# Fitting a minibinder to an acidic and aromatic surface

How can a binder cover hydrophobic side chains while satisfying the carboxylates around them? Burying nonpolar surface is favorable, but taking water from a charge is costly unless a partner replaces it. This site on the Activator of Hsp90 ATPase-like protein from Chitinophagaceae poses that problem to a helical, 67-residue minibinder. All structures and binding outcomes here are computed, not measured.

Target sequence: MNTVERDIPIDAPVEKIWQVLTDAAYINLWDDVPGSFTDSKLSLGSKLIWDLEDGHQSSITVTVFEPESELRTDLYVTRWPSPPSAYDIAYHYRIINRQNQTVLKITVGDFEALGDKAPNYVEASEEFLQAAGDKIKELAEARA

Starting binder: MSARERRRAAGLARMRALHDEARRAGSDNAGQILLAYAREVRDRPEVRDNPSDFQYLLRQYFYLVFQ

Modelled complex:
């Protein structure tokens, strides 16, 4: 199993955390929103596509969208040797309340199907998660 | 062309050059070299407060390391 996970305690209302995860202007502060995505926020089925070289693309597609609870975006890179249906690789965001504490759990993977490249994806995803997680917490906790 | 677009074009060009150089040299550590560059970009003052440029480079990294 090749997944990366981080639990992030966030002292903010669940509504604000959800806004930070799903509003395109916020997403563009902790991740990247390609210029071709013109909606103001994510919804079920939203697709963000980054053009790469040689006609390749990277994309994420919103496949789970439960407001204030759960967001899943499925990752695909057209350079991968199999079609999208062969993979179960995603960024998964869950907002969890535990005894007066709100925790955002972020899981990335599972990269196992990528074979000998899985370690590269794990290492890069650790870097993504550290930077994105820190920024999401900062944005969610900022006063309005 | 915006400053953000210029930074991203420069970053991608550098990442591509590092990848091509490592591949020509037969290096098994091309991925480590690319990720080290991405970390350097992350630590720049203009990126620390908005890691979007860093996250963009990681998407390019995902493409480049898959042979």
């Amino acid at each position: 199993m090749n997944t990366v996970e981080r639990d992030i305690p966030i002292d903010a209302p669940v509504e604000k955390i959800w806004q930070v995860l799903t509003d395109a202007a916020y997403i563009n502060l902790w991740d990247d929103v390609p210029g071709s995505f013109t909606d103001s926020k994510l919804s079920l089925g939203s697709k963000l596509i980054w053009d790469l070289e040689d006609g390749h693309q990277s994309s994420i597609t919103v496949t789970v969208f439960e407001p204030e609870s759960e967001l899943r975006t499925d990752l695909y890179v057209t350079r991968w040797p199999s079609p999208p249906s062969a993979y179960d690789i995603a960024y998964h965001y869950r907002i969890i309340n535990r005894q007066n504490q709100t925790v955002l759990k972020i899981t990335v993977g599972d990269f196992e199907a990528l074979g000998d490249k899985a370690p590269n994806y794990v290492e890069a995803s650790e870097e993504f998660l550290q930077a994105a997680g820190d920024k999401i917490k900062e944005l969610a906790e900022a006063r309005a | 062309m915006s400053a953000r677009e210029r930074r991203r074009a420069a970053g991608l060009a550098r990442m591509r050059a590092l990848h091509d150089e490592a591949r020509r040299a037969g290096s098994d550590n091309a991925g480590q070299i690319l990720l080290a560059y991405a970390r350097e970009v992350r630590d720049r003052p203009e990126v620390r407060d908005n890691p979007s440029d860093f996250q963009y480079l990681l998407r390019q990294y995902f493409y480049l390391v898959f042979q």

The binder lays helix 4 across target L52, Y121 and F128, while arginines on helices 1 and 2 pair with target D32, E53, E123 and E127. Each mutant is made from, and compared with, the incumbent: the best design so far.

## 1. Q55->W

Problem: Binder Q55, on helix 4, lies against target D31 and F128 and hydrogen-bonds to the W30 and F128 backbones. What happens to binding with Q55->W?

Solution: Predicted binding deteriorates, so Q55 stays. Tryptophan adds packing on target W30, A131 and A132, but hydrogen bonds elsewhere, to N28 and K135, disappear. Its bulk may shift the binder.

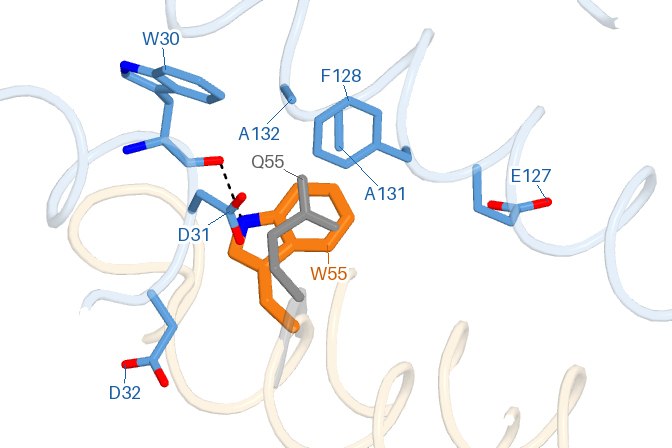
Q55->W, old side chain gray and new orange, with target residues including W30, D31 and F128 in blue. The close-ups each come from a single predicted structure, whose polar contacts are dashed; the text goes by what most predictions agree on, which may be fewer bonds.

## 2. R39->K/Y61->G

Problem: Binder R39 (helix 2) pairs with target E123 and E127; binder Y61 (helix 4) covers target N120 and A124. Is R39->K/Y61->G a gain-of-affinity change?

Solution: No, predicted affinity falls, and the mutant is dropped. Lysine reaches only target E127, and glycine makes no lasting contact. Either loss could be responsible.

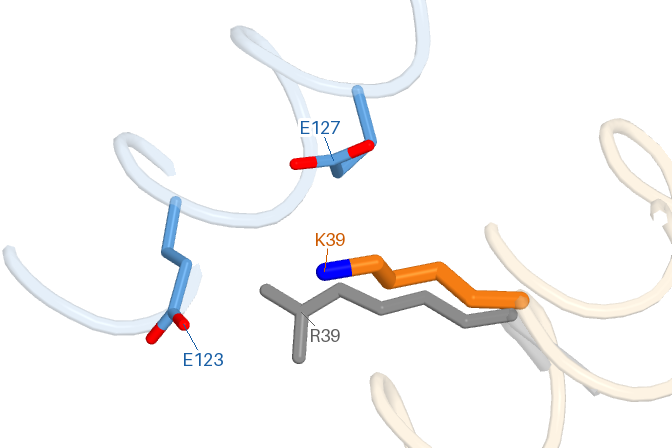
R39->K beside target E123 and E127.

## 3. Q60->W

Problem: Binder Q60, on helix 4, only grazes target D51 and L52. Would Q60->W make a stronger or weaker binder?

Solution: Stronger, by prediction, and it becomes the incumbent. The indole rests on target L52 and E53, plausibly burying surface that glutamine leaves exposed.

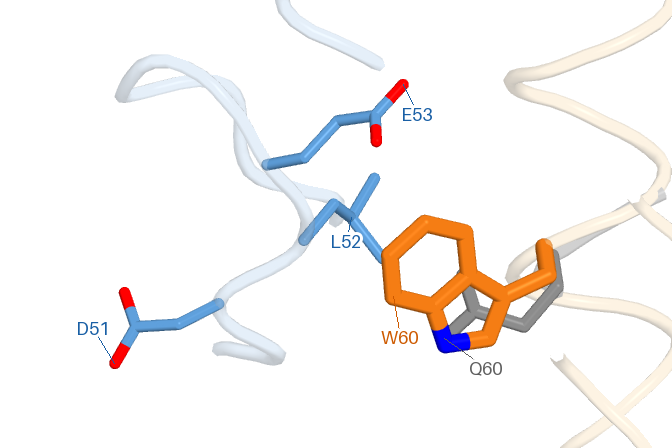
Q60->W beside target D51, L52 and E53.

## 4. L64->Y

Problem: Binder L64, on helix 4, has no consistent target partner. What happens to binding with L64->Y?

Solution: Predicted binding stays level, and L64 remains. The new tyrosine hydrogen-bonds to target E53 while binder Y63 loses its own bond there, suggesting an even trade.

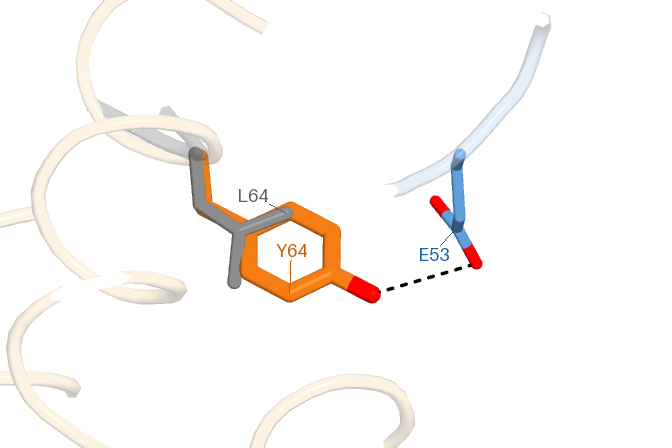
L64->Y beside target E53.

## 5. L35->F/Y61->R

Problem: Binder L35 (helix 2) touches target E123, A124 and E127; binder Y61 hydrogen-bonds to target N120 and covers A124. Does L35->F/Y61->R raise affinity?

Solution: No, modelled affinity drops, and the incumbent stands. Phenylalanine misses target A124. Arginine leaves target N120 for a salt bridge with E123, which binder R39 loses, so the new pairing may merely replace an old one.

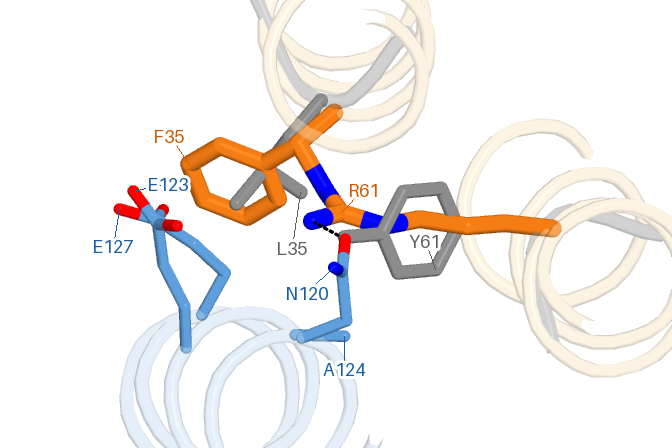
L35->F/Y61->R among target N120, E123, A124 and E127.

## 6. V65->I

Problem: Binder V65, late in helix 4, hydrogen-bonds through its backbone to target K117. Would V65->I bind more strongly or more weakly?

Solution: Neither; predicted binding is comparable, so the incumbent holds. Isoleucine keeps the bond and adds contact with target N120 and Y121, apparently too little to matter.

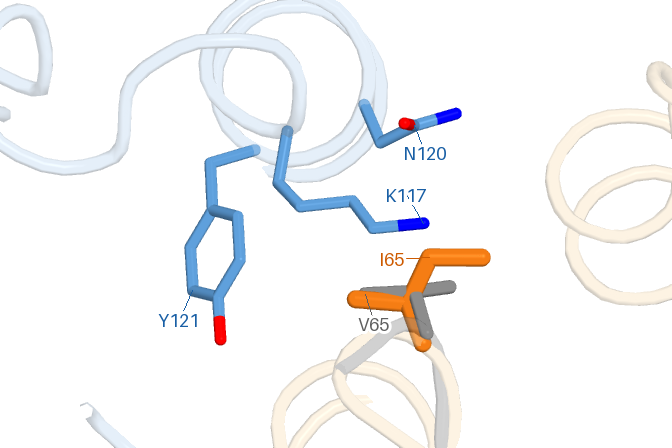
V65->I beside target K117, N120 and Y121.

## 7. R59->M

Problem: Binder R59, on helix 4, pairs with target D31, leans on W50 and hydrogen-bonds to Y91. How does binding respond to R59->M?

Solution: It is expected to stay level, and R59 is kept. Methionine nestles against target W50, L52 and S58, perhaps repaying the lost polar contacts with packing.

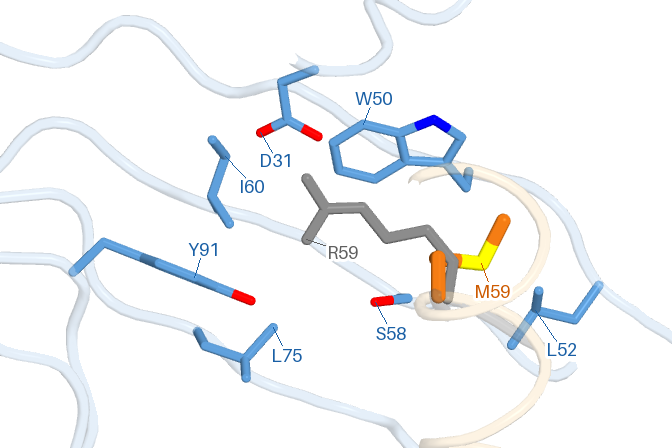
R59->M among target D31, W50, L52, S58 and Y91.

## 8. Q55->L/F66->K

Problem: Binder Q55 engages target W30, D31 and F128. Binder F66, ending helix 4, sits among target R79, W80, P81, L114, K117 and Y121. Is Q55->L/F66->K a gain in affinity?

Solution: No, predicted affinity falls sharply, and both mutations are discarded. Leucine touches target F128 and A132 but loses the W30 hydrogen bond. Lysine hardly engages, possibly repelled by target R79 and K117.

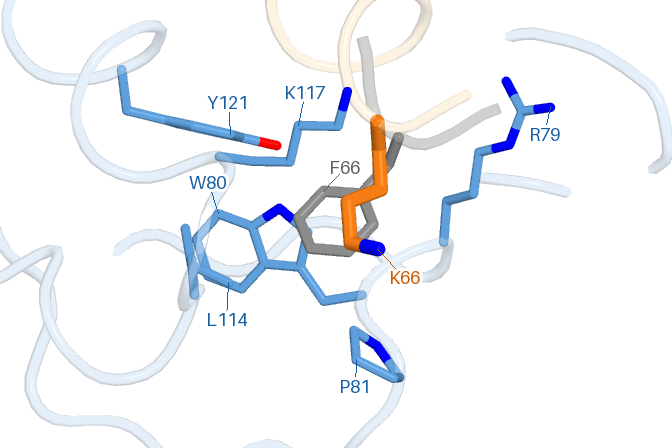
F66->K among target R79, W80, K117 and Y121.

## 9. Q55->A/V65->I/F66->A/Q67->D

Problem: Binder Q55, V65 and F66 have the contacts just described, and terminal Q67 brushes target R79. Would you call Q55->A/V65->I/F66->A/Q67->D stronger or weaker?

Solution: Stronger in the model, and all four mutations carry forward. Binder A55 touches target D31, binder I65 covers target N120 and Y121, and binder A66 and D67 meet target R79. The aspartate's backbone also bonds to target K117. An acid may suit this basic corner, though no mutation can be credited alone.

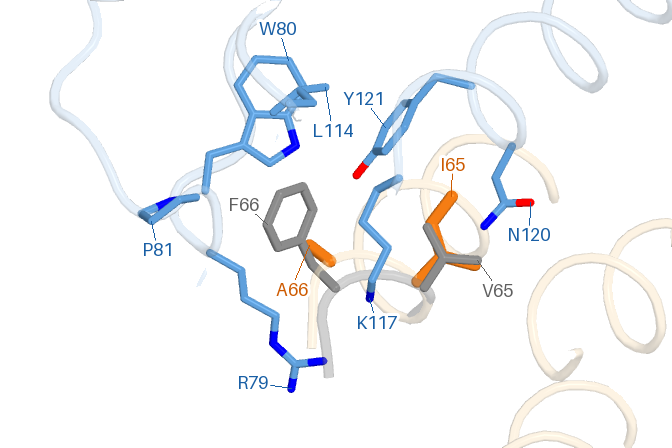
V65->I/F66->A among target R79, W80, K117, N120 and Y121.

## 10. D49->R/Y56->W

Problem: Binder D49 (helix 3) bonds through its backbone to target K135; binder Y56 (helix 4) touches target D32 and W50. What happens with D49->R/Y56->W?

Solution: Predicted binding improves, giving a new incumbent. Arginine keeps the backbone bond, and tryptophan touches only target D32. These contacts do not explain the gain.

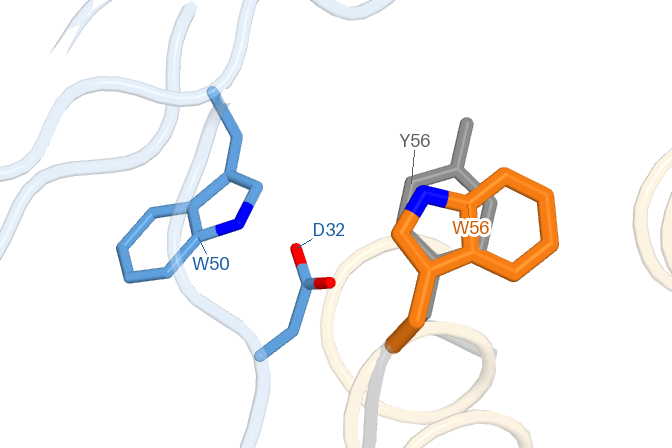
Y56->W beside target D32 and W50.

## 11. N50->H/W60->Y/Y61->S/F62->M

Problem: Binder loop residue N50 touches target L29. On helix 4, binder W60, Y61 and F62 cover target L52 and E53, N120 and A124, and L75 and Y121, respectively. Does N50->H/W60->Y/Y61->S/F62->M raise affinity?

Solution: No, computed affinity drops steeply, and the incumbent stays. Histidine and serine lose contact, tyrosine bonds to target E53 but leaves L52, and methionine misses target L75. Thinning the aromatic face is a likely cause.

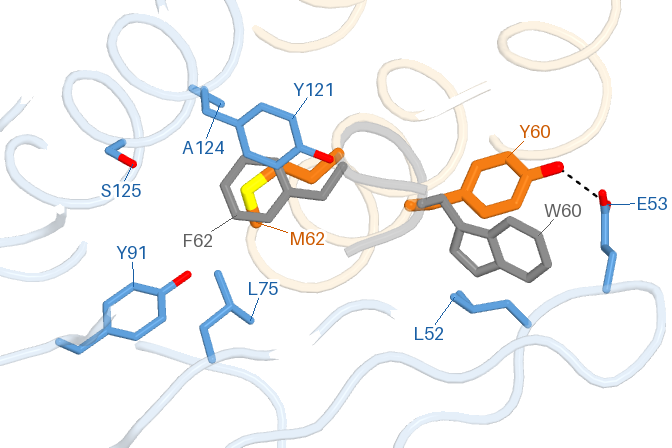
W60->Y/F62->M among target L52, E53, L75 and Y121.

## 12. Q32->I/R49->K/L58->V/L64->A

Problem: Binder Q32 (helix 2) and R49 hydrogen-bond to target E123 and K135, respectively. Binder L58 (helix 4) rests on target F128, and binder L64 skims target R79. Is Q32->I/R49->K/L58->V/L64->A stronger or weaker?

Solution: Much weaker, by prediction, so it is set aside. Lysine and alanine make backbone bonds to target K135 and R79, but isoleucine loses E123 and valine falls short of F128. Those losses may dominate.

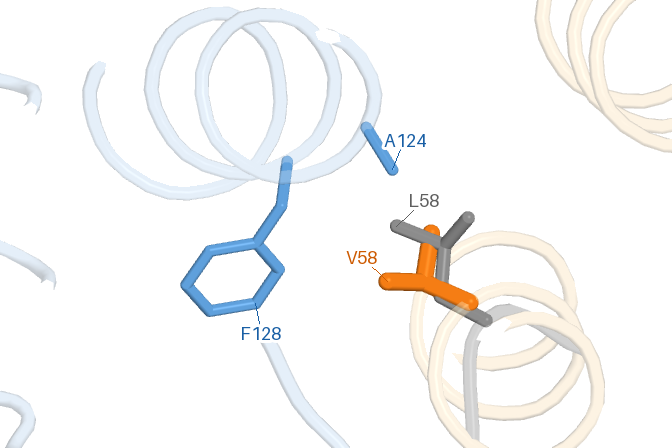
L58->V beside target A124 and F128.

## 13. N50->L/P51->A

Problem: Binder N50 touches target L29, and binder P51 opens helix 4 against target A131 and K135. What happens to binding with N50->L/P51->A?

Solution: Predicted binding deteriorates, and neither mutation is kept. Leucine disengages, and alanine retains only target K135. Asparagine and proline often stabilize helix starts, so local shape may also suffer.

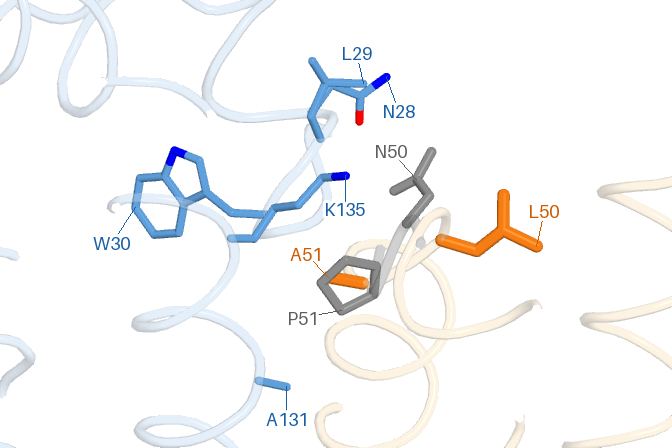
N50->L/P51->A near target L29, A131 and K135.

## 14. S52->R/D67->W

Problem: Binder S52, on helix 4, hydrogen-bonds to the target's N28 and D31 backbones; binder D67 now only grazes target R79 and K117. Is S52->R/D67->W a gain in affinity?

Solution: No, predicted affinity is about unchanged, and the incumbent remains. Arginine pairs with target D32, and tryptophan covers target W80, P81, L114 and K117. Losing serine's backbone partners and the terminal aspartate may offset this.

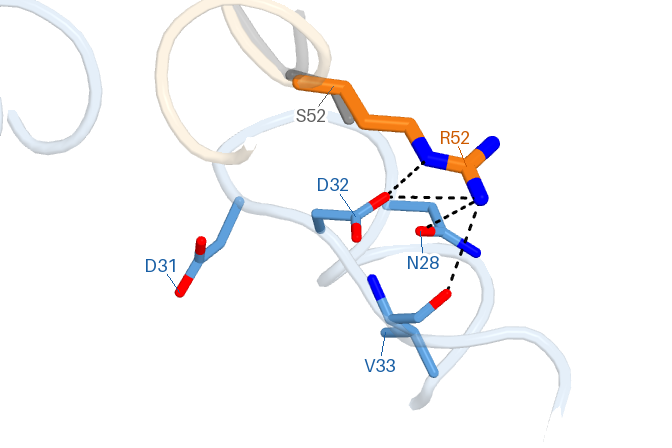
S52->R beside target N28, D31 and D32.

## 15. F54->H

Problem: Binder F54, on helix 4, lies over target E127 and A131. Would F54->H be stronger or weaker?

Solution: Neither; modelled binding is comparable, and F54 stays. Histidine keeps only target E127, while new packing by binder L35 and F62 may compensate.

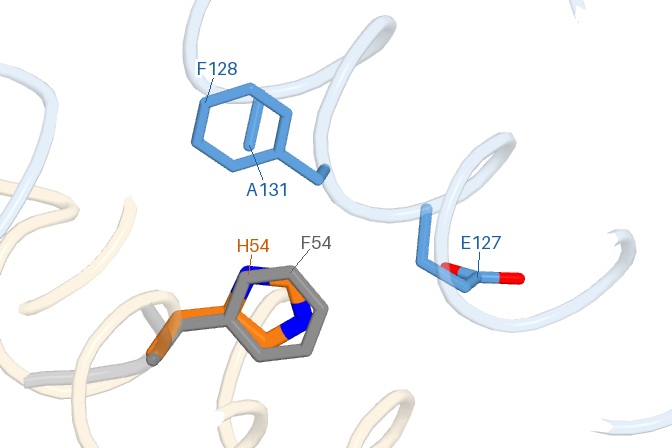
F54->H beside target E127, F128 and A131.

## 16. R4->N/R42->Y

Problem: Binder R4 (helix 1) now scarcely reaches target N28; binder R42 (helix 2) pairs with target E127. What does R4->N/R42->Y do to binding?

Solution: Predicted binding stays level, leaving the incumbent in place. Asparagine finds no partner, and tyrosine settles on target A131, perhaps making up for the salt bridge.

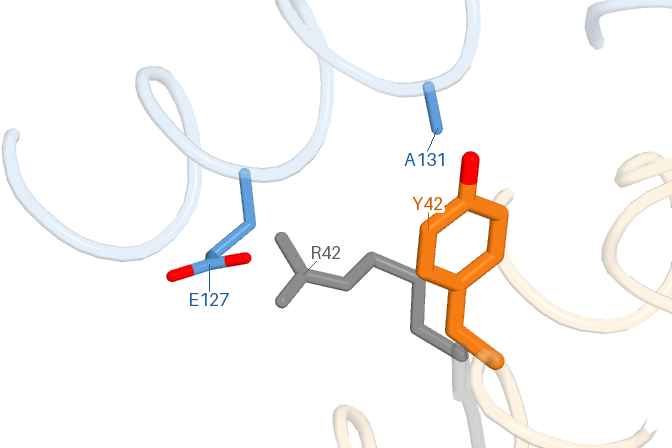
R42->Y beside target E127 and A131.

## 17. R42->F/A55->I/L58->M/I65->V

Problem: Binder R42 pairs with target E127, binder A55 and L58 share target F128, and binder I65 covers target N120 and Y121. Does R42->F/A55->I/L58->M/I65->V raise affinity?

Solution: No, predicted affinity declines, and the mutant is dropped. Phenylalanine trades the salt bridge for target Q130 and A131, and methionine moves from target F128 to A124. The other two positions keep their partners. Crowding at binder position 55 or lost contact at 58 could contribute.

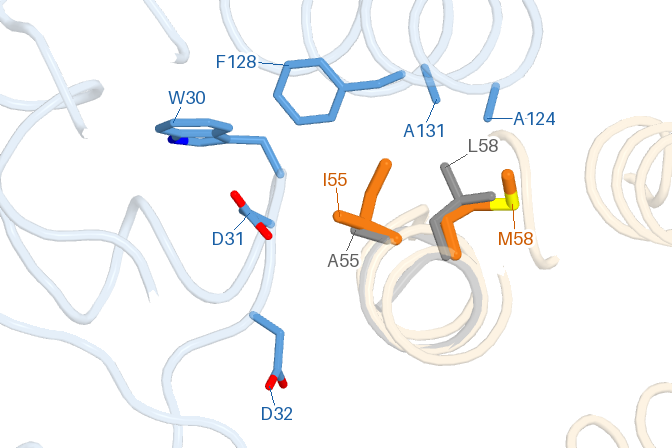
A55->I/L58->M among target D31, A124 and F128.

## What the target wants

The best design carries D49->R/Q55->A/Y56->W/Q60->W/V65->I/F66->A/Q67->D and is predicted to bind far better than the start.

Final binder: MSARERRRAAGLARMRALHDEARRAGSDNAGQILLAYAREVRDRPEVRRNPSDFAWLLRWYFYLIAD

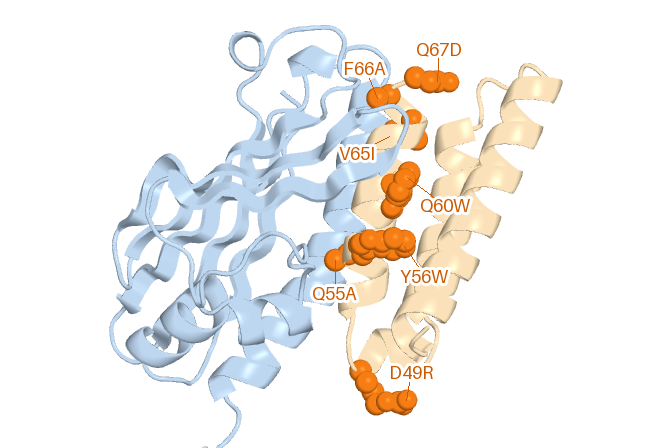
The final complex, target pale blue and binder pale orange, with side chains that differ from the start as orange spheres.

The predictions favor an aromatic face on binder helix 4. The clearest case is W60, against target L52 and E53. Binder Y63 shares that patch, while binder Y61 covers target N120 and A124, and binder F62 covers target L75 and Y121. Combined mutants suggest keeping these last two rings, along with leucine at 58, alanine at 55 and the N50–P51 helix start. Binder R49 and W56 are favored as a pair.

Around that face, the favored design meets the target's acids with arginines and Q32, although the salt bridges from binder positions 42 and 59 appear replaceable by packing. The predictions discourage tryptophan at binder position 55 and, less certainly, other large nonpolar residues there or lysine at 66, beside target R79 and K117. Extra contacts at the edges are not enough on their own to raise predicted affinity, especially when they displace existing ones.